Biochemist: The target is thioredoxin domain-containing protein 17 from Hymenoptera: MVRCLRLQGYENFLKYVDDLETAESVYILYTGTKLPDTGKSWCPDCVEADPFIEQGFEAAPEETQLIIVEVGDRSFWKDRNCPFRTNPITRLKVLPTLIKWNTEKRLEGDQLLKPELIDMLITEDD

The starting nanobody, numbered sequentially rather than by an antibody scheme, is: DVQLVESGGGLVQPGGSLRLSCAASESISGISLLAWYRQGPGEQRELVAVIFSGGAANYADSVKGRFTISRDNAKNMVYLLMSNLRPEDTAVYYCNRGEFHPWGQGTQVTVSS

This is the structural model for those sequences.
Amino acid sequence: MVRCLRLQGYENFLKYVDDLETAESVYILYTGTKLPDTGKSWCPDCVEADPFIEQGFEAAPEETQLIIVEVGDRSFWKDRNCPFRTNPITRLKVLPTLIKWNTEKRLEGDQLLKPELIDMLITEDD
Amino acid sequence: DVQLVESGGGLVQPGGSLRLSCAASESISGISLLAWYRQGPGEQRELVAVIFSGGAANYADSVKGRFTISRDNAKNMVYLLMSNLRPEDTAVYYCNRGEFHPWGQGTQVTVSS
């Protein structure tokens, strides 16, 4: 069973990754924030991808960490100056985005609807 | 906490090059992310380059193509190679493992025509 943690916003994301060590297998999913009235993300592509991501990580090694970062509401994300888009650490273009931390490997948007791509990201050697 | 000491700053002409060094007091091999920041006169500190333990690097748009970050885990060093320097690159440069860790003294880079 993978260890899963959900973080809210850019500052909490930065605080978490500032202390990350290189020995851990860490994946970060950037997603739209859940709406209070529905309990689902405002991001329909993120909602569509969720079951495929969940399924992919059920088979992952037990030491694997999945960090789910809710980026904020839609207006925050759509601002071209959104720090998730502009900061060199993240440089996001689209939601959802799944990355293997410490690598250049990422899956974006509709790639996350493809179980074989998620499996490759989790199992592929650096 | 790892102490990071910046050096290699100086006065350079526009178009010139400079290599900044950051010496760590302890092993950096376990540190996931290391970065260079800079702060110009009257400005807020900005991240200019980041390098991950796996070797991936990213840059602020203002320096992309001109600056190169690297890390040498065996020597506990982080470097910033700056090329084609411009007056707007004038700043105190800081090395850190993230903005929520203590800052060093920095090293002054001045690009003057």
């Amino acid at each position: 069973m993978v260890r899963c943690l959900r973080l809210q916003g850019y500052e909490n994301f930065l605080k978490y990754v500032d202390d990350l060590e290189t020995a851990e297998s860490v994946y970060i999913l950037y997603t739209g924030t859940k709406l209070p009235d529905t309990g689902k993300s405002w991001c329909p592509d993120c909602v569509e991808a969720d079951p495929f991501i969940e399924q992919g990580f059920e088979a992952a090694p037990e030491e694997t960490q999945l960090i789910i970062v809710e980026v904020g509401d839609r207006s925050f994300w759509k601002d071209r100056n959104c720090p998730f888009r502009t900061n060199p650490i993240t440089r996001l273009k689209v939601l959802p985005t799944l990355i293997k931390w410490n690598t250049e490997k990422r899956l974006e948007g509709d790639q996350l609807l493809k179980p074989e791509l998620i499996d490759m990201l989790i199992t592929e050697d650096d | 906490d790892v102490q990071l000491v910046e050096s290699g700053g100086g006065l350079v002409q526009p178009g010139g090059s400079l290599r900044l060094s950051c010496a760590a007091s302890e092993s950096i091999s376990g540190i996931s992310l290391l970065a260079w920041y800079r702060q110009g006169p009257g400005e807020q500190r900005e991240l200019v380059a980041v390098i991950f333990s796996g070797g991936a690097a990213n840059y602020a748009d203002s320096v992309k193509g001109r600056f190169t970050i690297s890390r040498d885990n065996a020597k506990n060093m982080v470097y910033l190679l700056m090329s084609n320097l411009r007056p707007e690159d004038t700043a105190v440069y800081y090395c850190n493992r993230g903005e929520f860790h203590p800052w060093g003294q920095g090293t002054q880079v001045t690009v003057s025509s």

Structural biologist: Every structure and outcome here is computed, not measured in an assay.

Biochemist: What does Ser32Glu+Gly54Ser in the binder do to complex formation?

Structural biologist: Ser32, in CDR1, lies against target Leu20 and Glu21 and hydrogen-bonds to Trp101 and Asn102; Gly54, in CDR2, grazes Asn102. Complex formation is predicted to be strongly disfavoured. No reliable pose emerges. Glutamate may be crowded or repelled by Glu21, though neither substitution is isolated.

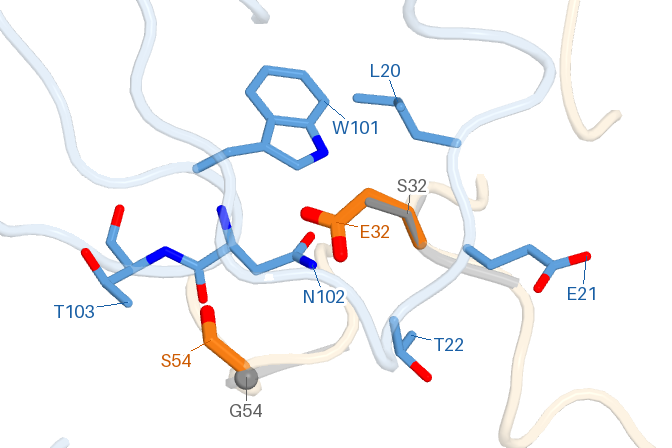
Ser32Glu+Gly54Ser overlaid on the starting pose near target Glu21 and Asn102, with old side chains gray, new ones orange and target residues blue. Each close-up shows one of several predicted models, with close polar atoms joined by dashes; a bond that most other predictions lack is treated as absent in the text.

Biochemist: Does Gly30Asn+Ser32Thr+Ser53Thr+His101Tyr weaken or strengthen binding?

Structural biologist: Besides Ser32's contacts, Gly30 pairs backbones with target Thr22, Ser53 touches that threonine, and His101, in CDR3, hydrogen-bonds to target Asp19. Predicted binding weakens greatly. Without a dependable pose, I cannot apportion blame.

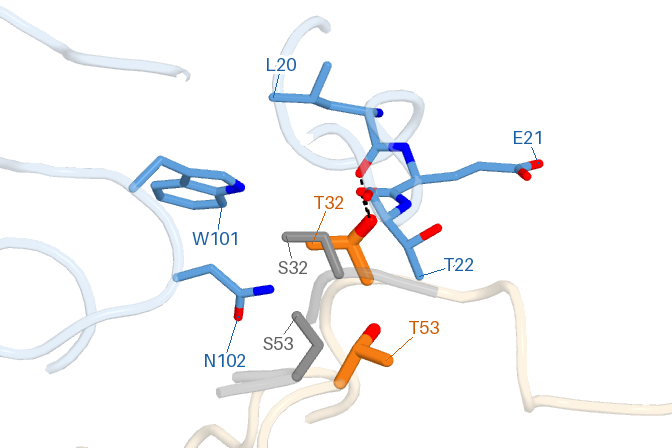
Ser32Thr+Ser53Thr near target Leu20, Thr22, Trp101 and Asn102.

Biochemist: Would Ser53Arg+His101Tyr hurt the binder's grip?

Structural biologist: These again replace the side chains meeting target Thr22 and Asp19. Yes, it should weaken severely, with no convincing modelled complex. His101Tyr is shared with the previous variant and so is suspect, but both also alter Ser53.

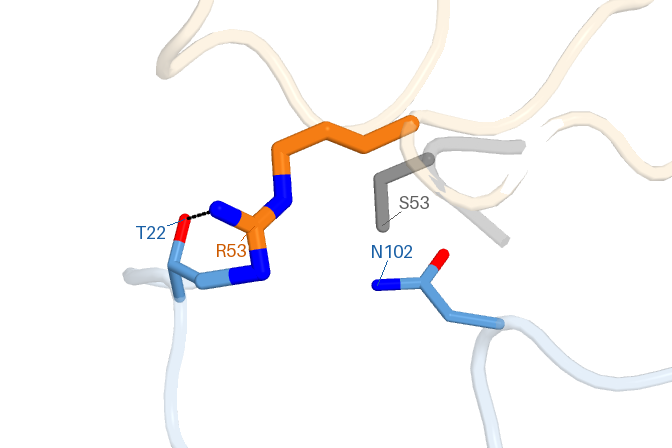
Ser53Arg near target Thr22 and Asn102.

Biochemist: Predict the effect of Leu33Glu+Val50Thr+Ser53Asp+Tyr59Arg on complex formation.

Structural biologist: Leu33 and Val50 together cover target Pro88, Ile89 and Trp101, Ser53 meets target Thr22, and Tyr59's backbone hydrogen-bonds to target Arg91. The complex is predicted to be heavily disfavoured. Its geometry is uncertain, but polar groups plausibly suit that hydrophobic patch poorly.

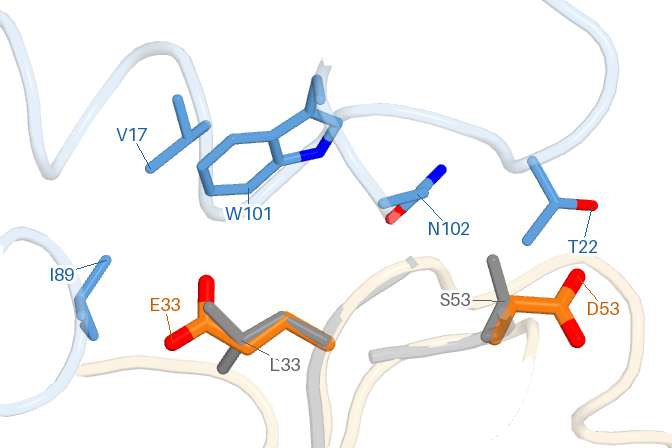
Leu33Glu+Ser53Asp overlaid on the starting pose near target Thr22, Ile89 and Trp101.

Biochemist: Does Gly30Asp+Asn58Ser weaken or strengthen binding?

Structural biologist: Gly30 bonds to target Thr22; Asn58, in CDR2, rests on target Pro88 and hydrogen-bonds to its backbone. Computed binding weakens sharply, leaving no trustworthy pose. Serine may be too short for that bond, or aspartate unwelcome near target Glu21.

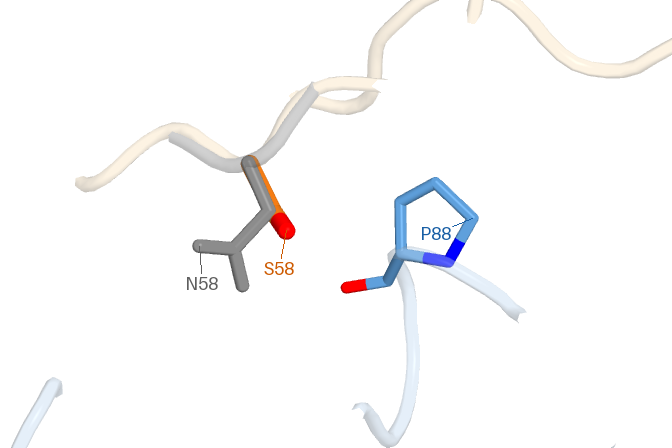
Asn58Ser overlaid on the starting pose beside target Pro88.

Biochemist: Would Ser32Arg alone hurt the grip?

Structural biologist: The serine sits among target Leu20, Glu21, Trp101 and Asn102. Yes, the predicted loss is large. No clear pose remains, and I infer that this niche cannot accommodate a long, charged side chain.

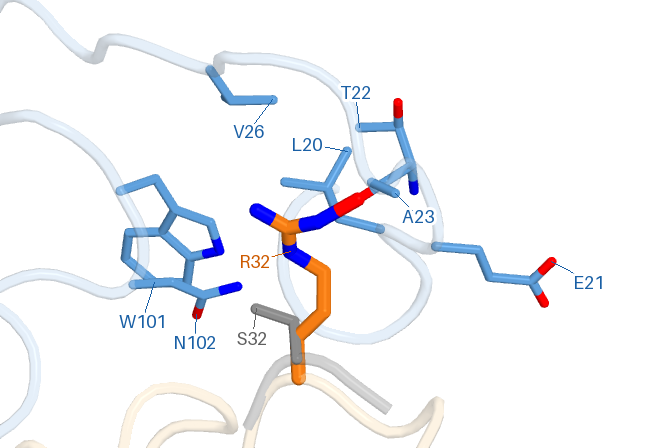
Ser32Arg among target Leu20, Glu21, Trp101 and Asn102.

Biochemist: How does Leu33Tyr+Tyr59Met affect complex formation?

Structural biologist: Leu33 contacts target Ile89 and Trp101, while Tyr59 holds target Arg91 through its backbone. Complex formation is predicted to be favoured, and this variant becomes the template for further substitutions. Tyr33 keeps both hydrophobic contacts and adds packing and a hydrogen bond with target Asp18; Met59 retains the backbone bond. Phe52 also gains target Ile89, and Phe100 target Glu11. Tyrosine's ring and hydroxyl seem suited to a greasy patch with an acidic edge, although methionine may contribute.

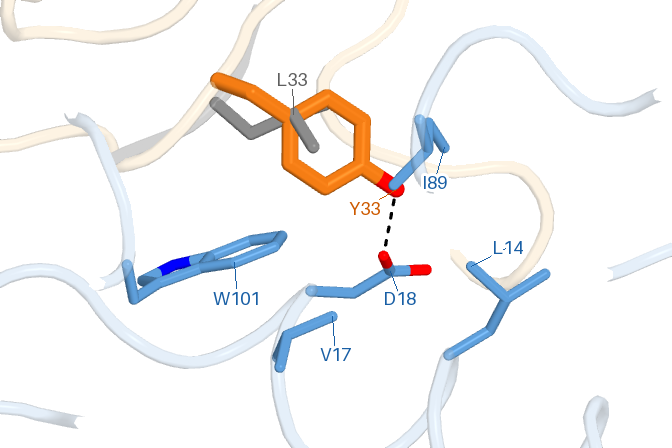
Leu33Tyr near target Asp18, Ile89 and Trp101.

Biochemist: Does Val50Gly+Ser53Asn+Arg97Ile+Phe100Ala weaken or strengthen this template's binding?

Structural biologist: Val50 covers target Pro88 and Ile89, and Ser53 now hydrogen-bonds to target Asn102. In CDR3, Arg97 forms a salt bridge with target Glu21, and Phe100 lies across target Glu11, Leu14 and Lys15. Predicted binding is far weaker, with no settled pose. Stripping two hydrophobic side chains and a charge pair together is probably too costly.

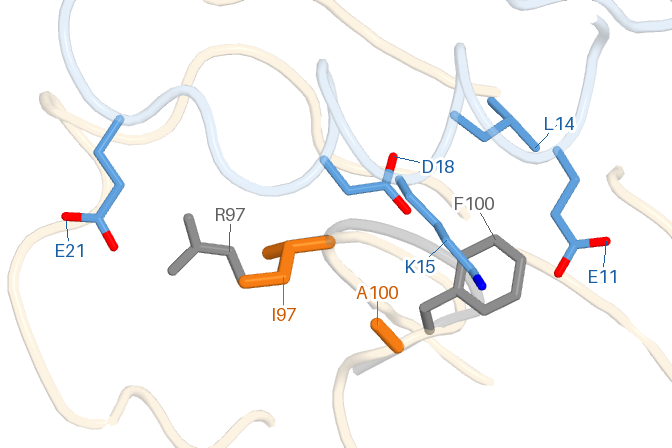
Arg97Ile+Phe100Ala overlaid on the template's pose near target Leu14, Lys15 and Glu21.

Biochemist: Would Ala56His hurt the grip?

Structural biologist: Ala56, in CDR2, touches only target Glu104. No, it is predicted to improve it, and His56 joins the template. Histidine spans target Asn102, Thr103 and Glu104 and hydrogen-bonds to Thr103's backbone. That longer reach along the loop likely explains the gain, even though Ser32 loses contact with target Leu20.

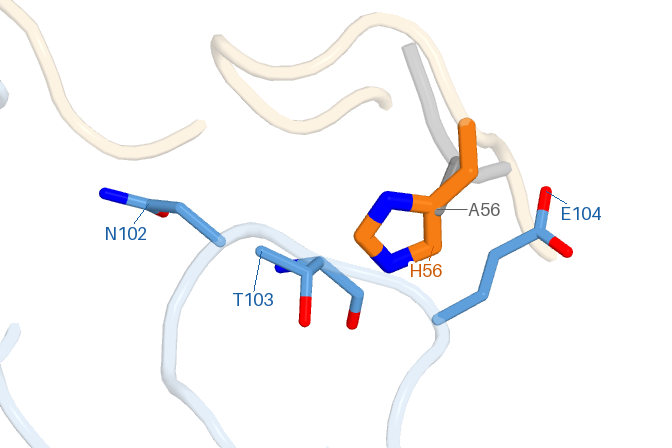
Ala56His beside target Asn102, Thr103 and Glu104.

Biochemist: Predict what Gly30Ser+Ser32Thr+Ser53Gly+Phe100Tyr does to complex formation.

Structural biologist: Gly30 bonds to target Thr22, and Ser32 to target Trp101 and Asn102. Ser53 meets target Thr22 and Asn102, while Phe100 covers the target helix around Leu14. The complex is predicted to be favoured, so all four carry forward. Ser30 and Ile31 each add a backbone hydrogen bond to target Thr22. Thr32 keeps serine's bonds while touching target Leu20 and pairing backbones with it. Gly53 largely withdraws, and Tyr100 keeps the same helix contacts. CDR1 appears better seated, though no single substitution earns the credit. Ser32Thr was also in an earlier losing variant, so context matters.

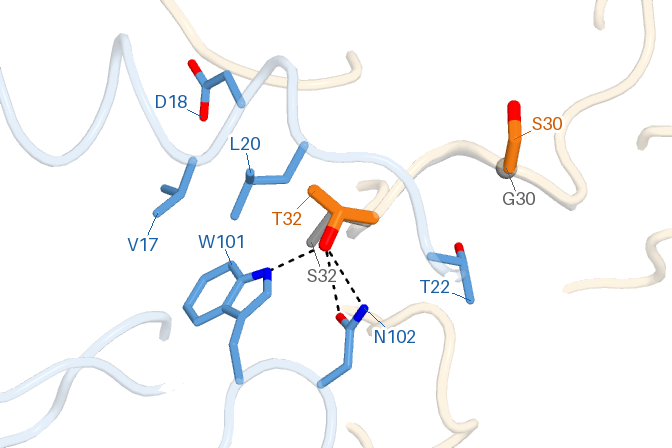
Gly30Ser+Ser32Thr near target Leu20, Thr22, Trp101 and Asn102.

Biochemist: Does Tyr33Phe+His56Leu+Met59Glu+Tyr100Glu weaken or strengthen binding?

Structural biologist: Tyr33, His56 and Met59 hydrogen-bond to target Asp18, Thr103 and Arg91 respectively, and Tyr100 covers the helix. Modelled binding weakens drastically, without a credible pose. Phenylalanine and leucine cannot make those side-chain bonds, and Glu100 might repel target Glu11; any of these could matter.

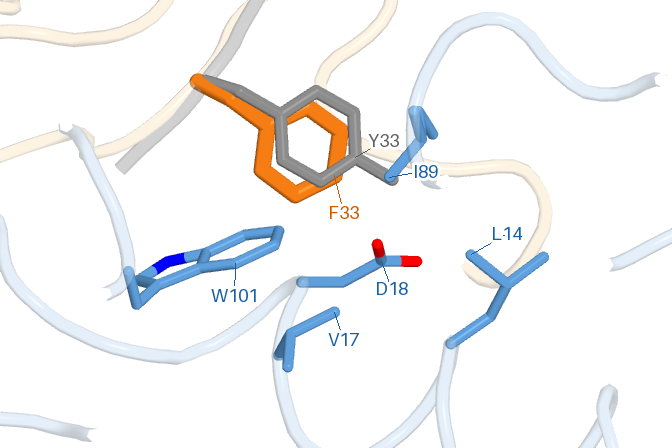
Tyr33Phe overlaid on the template's pose near target Asp18, Ile89 and Trp101.

Biochemist: Would His56Tyr+Tyr100Ile hurt the grip?

Structural biologist: His56 follows target Asn102 through Glu104, and Tyr100 spans target Glu11, Leu14 and Lys15. Yes, predicted binding falls steeply. Tyr56 loses target Asn102 and the Thr103 hydrogen bond, while Ile100 touches target Lys15 and Asp18. Glu99 trades target Leu14 for a backbone bond to Asp18, and CDR1 loses two bonds to target Thr22. Poorer coverage of both loop and helix may be responsible.

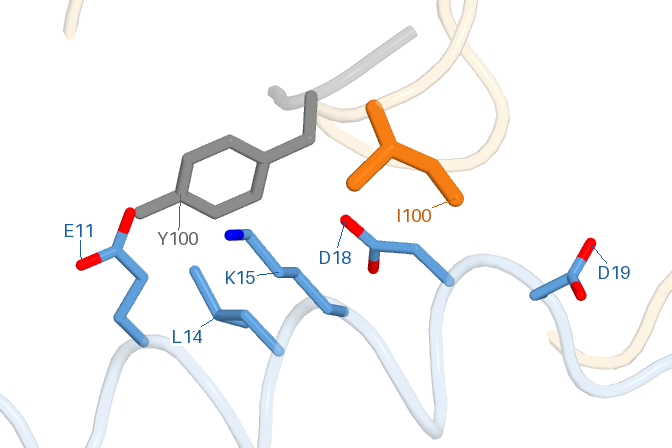
Tyr100Ile near target Glu11, Leu14, Lys15 and Asp18.

Biochemist: What happens to complex formation with Tyr33Asp+Arg97Asn?

Structural biologist: Tyr33 engages target Asp18, Ile89 and Trp101; Arg97 now only brushes target Asp18 and Asp19. The complex is predicted to be strongly disfavoured. No pose is reliable, but losing the ring and making the binder more negative beside these aspartates are both plausible causes.

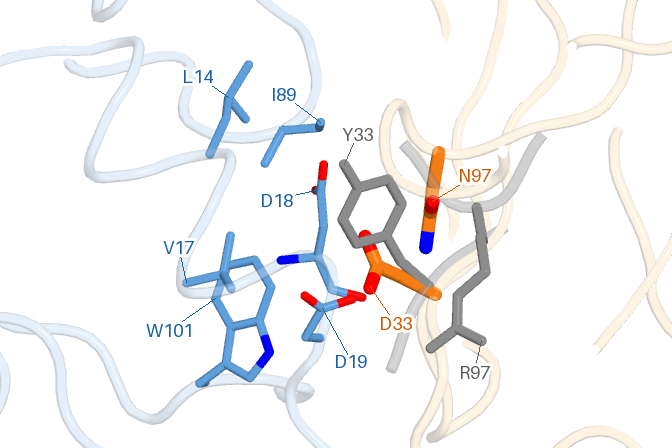
Tyr33Asp+Arg97Asn overlaid on the template's pose near target Asp18, Asp19, Ile89 and Trp101.

Biochemist: Does Ser30Arg+Gly54Tyr weaken or strengthen binding?

Structural biologist: Ser30 bonds twice to target Thr22, and Gly54 skims target Asn102. Neither; predicted binding is about steady, and the template stays. Arg30 touches target Glu21, and Tyr54 adds packing and hydrogen bonds along target Asn102 through Glu104. Thr32 packs more widely but loses its bond to Asn102, and two bonds to target Thr22 disappear. The gains and losses seem to cancel.

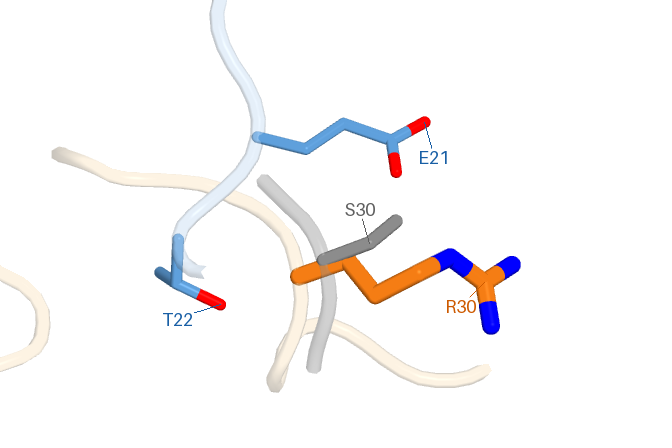
Ser30Arg beside target Glu21 and Thr22.

Biochemist: Would Thr32Ser+Tyr33Leu+Tyr100Phe+His101Gly hurt the grip?

Structural biologist: Thr32 bonds to target Leu20, Trp101 and Asn102, Tyr33 to target Asp18, and His101 to target Asp19, while Tyr100 covers the helix. Yes, binding is expected to weaken. The binder relocates: Ser32 meets target Arg106 and Glu108, Phe100 meets target Leu113 and Lys114, Leu33 scarcely engages, and Gly101 has no lasting contact. Removing the side chains that bond to both aspartates may release the original pose.

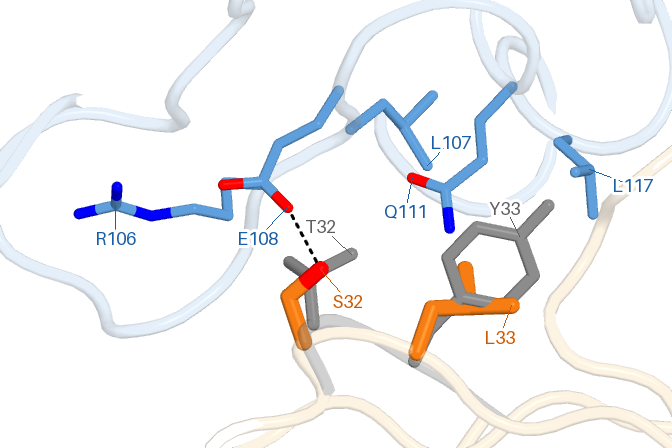
Thr32Ser+Tyr33Leu near target Arg106, Leu107 and Glu108, with the template overlaid on the variant's pose.

Biochemist: Predict the effect of Ser30Tyr+Phe52Tyr on complex formation.

Structural biologist: Ser30 holds target Thr22, and Phe52, in CDR2, rests on target Ile89 and Trp101. Complex formation is predicted to be disfavoured. Tyr30 gains target Glu21, but CDR1 loses two bonds to Thr22. Tyr52 contacts target Trp101 and Asn102 and swaps Ile89 packing for a hydrogen bond to its backbone. The Arg30 variant loses the same Thr22 bonds yet holds steady, so burying the new hydroxyl may be the cost, though paired substitutions leave that uncertain.

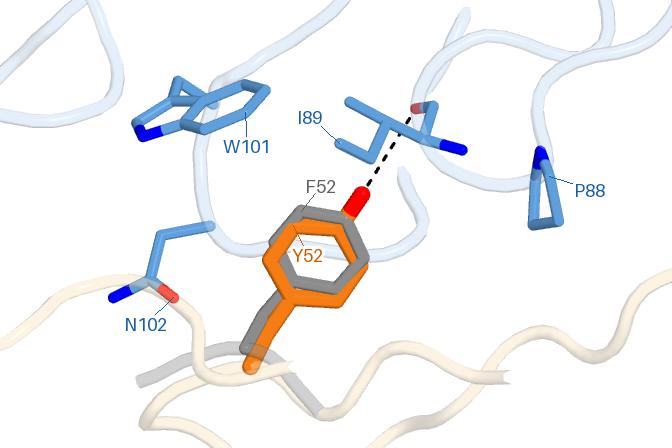
Phe52Tyr near target Pro88, Ile89, Trp101 and Asn102.

Biochemist: Does Phe52Ile+Gly98Asp weaken or strengthen binding?

Structural biologist: Phe52 covers target Ile89 and Trp101, while Gly98, in CDR3, just reaches target Asp18. Predicted binding weakens greatly. The pose changes, with Ile52 against target Asp73 and Asp98 hydrogen-bonding to target Gln8 and Asn12. Losing the ring or placing an acid beside Asp18 could dislodge the binder.

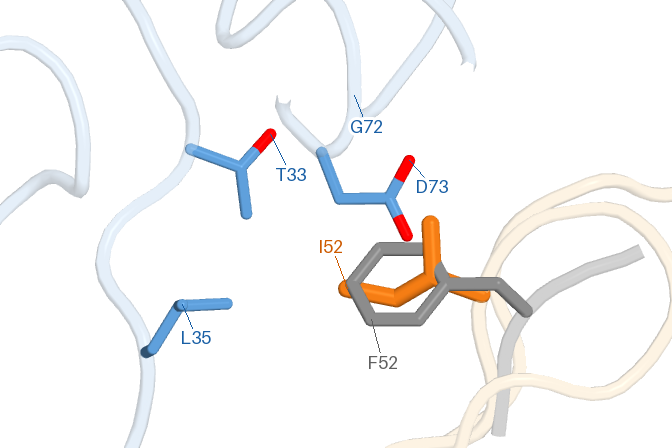
Phe52Ile near target Gly72 and Asp73, with the template overlaid on the variant's pose.

Biochemist: Which design comes out best?

Structural biologist: The template carrying Gly30Ser+Ser32Thr+Leu33Tyr+Ser53Gly+Ala56His+Tyr59Met+Phe100Tyr. Its interface is confidently modelled, and it is predicted to bind far better than the starting nanobody: DVQLVESGGGLVQPGGSLRLSCAASESISSITYLAWYRQGPGEQRELVAVIFGGGHANMADSVKGRFTISRDNAKNMVYLLMSNLRPEDTAVYYCNRGEYHPWGQGTQVTVSS

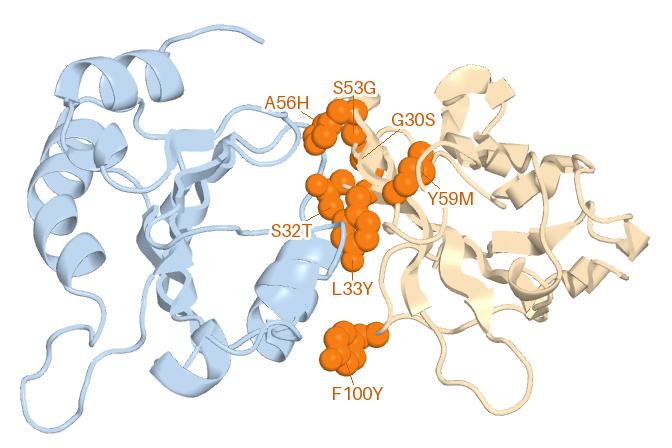
The final complex, with the target pale blue, the binder pale orange and side chains that differ from the start as orange spheres.

Biochemist: So what does this target want from a binder?

Structural biologist: The predictions favour a CDR1 backbone hydrogen-bonded to target Leu20 and Thr22, with a small hydroxyl-bearing residue at binder position 32. They favour tyrosine at 33, linking target Asp18 to hydrophobic Ile89 and Trp101, and histidine at 56 along the target's Asn102 to Glu104 loop. The best design also keeps Leu47, Val50 and Phe52 around target Ile89, an aromatic ring at 100 on the helix, and Asn58, Asp61 and His101 facing target Pro88, Arg91 and Asp19 respectively.

They argue against long, charged residues at 32, acids at 33, 98 or 100, and removing the rings at 52 or 100. Only Ser32Arg and Ala56His are isolated substitutions, so the other preferences are inferred from combinations.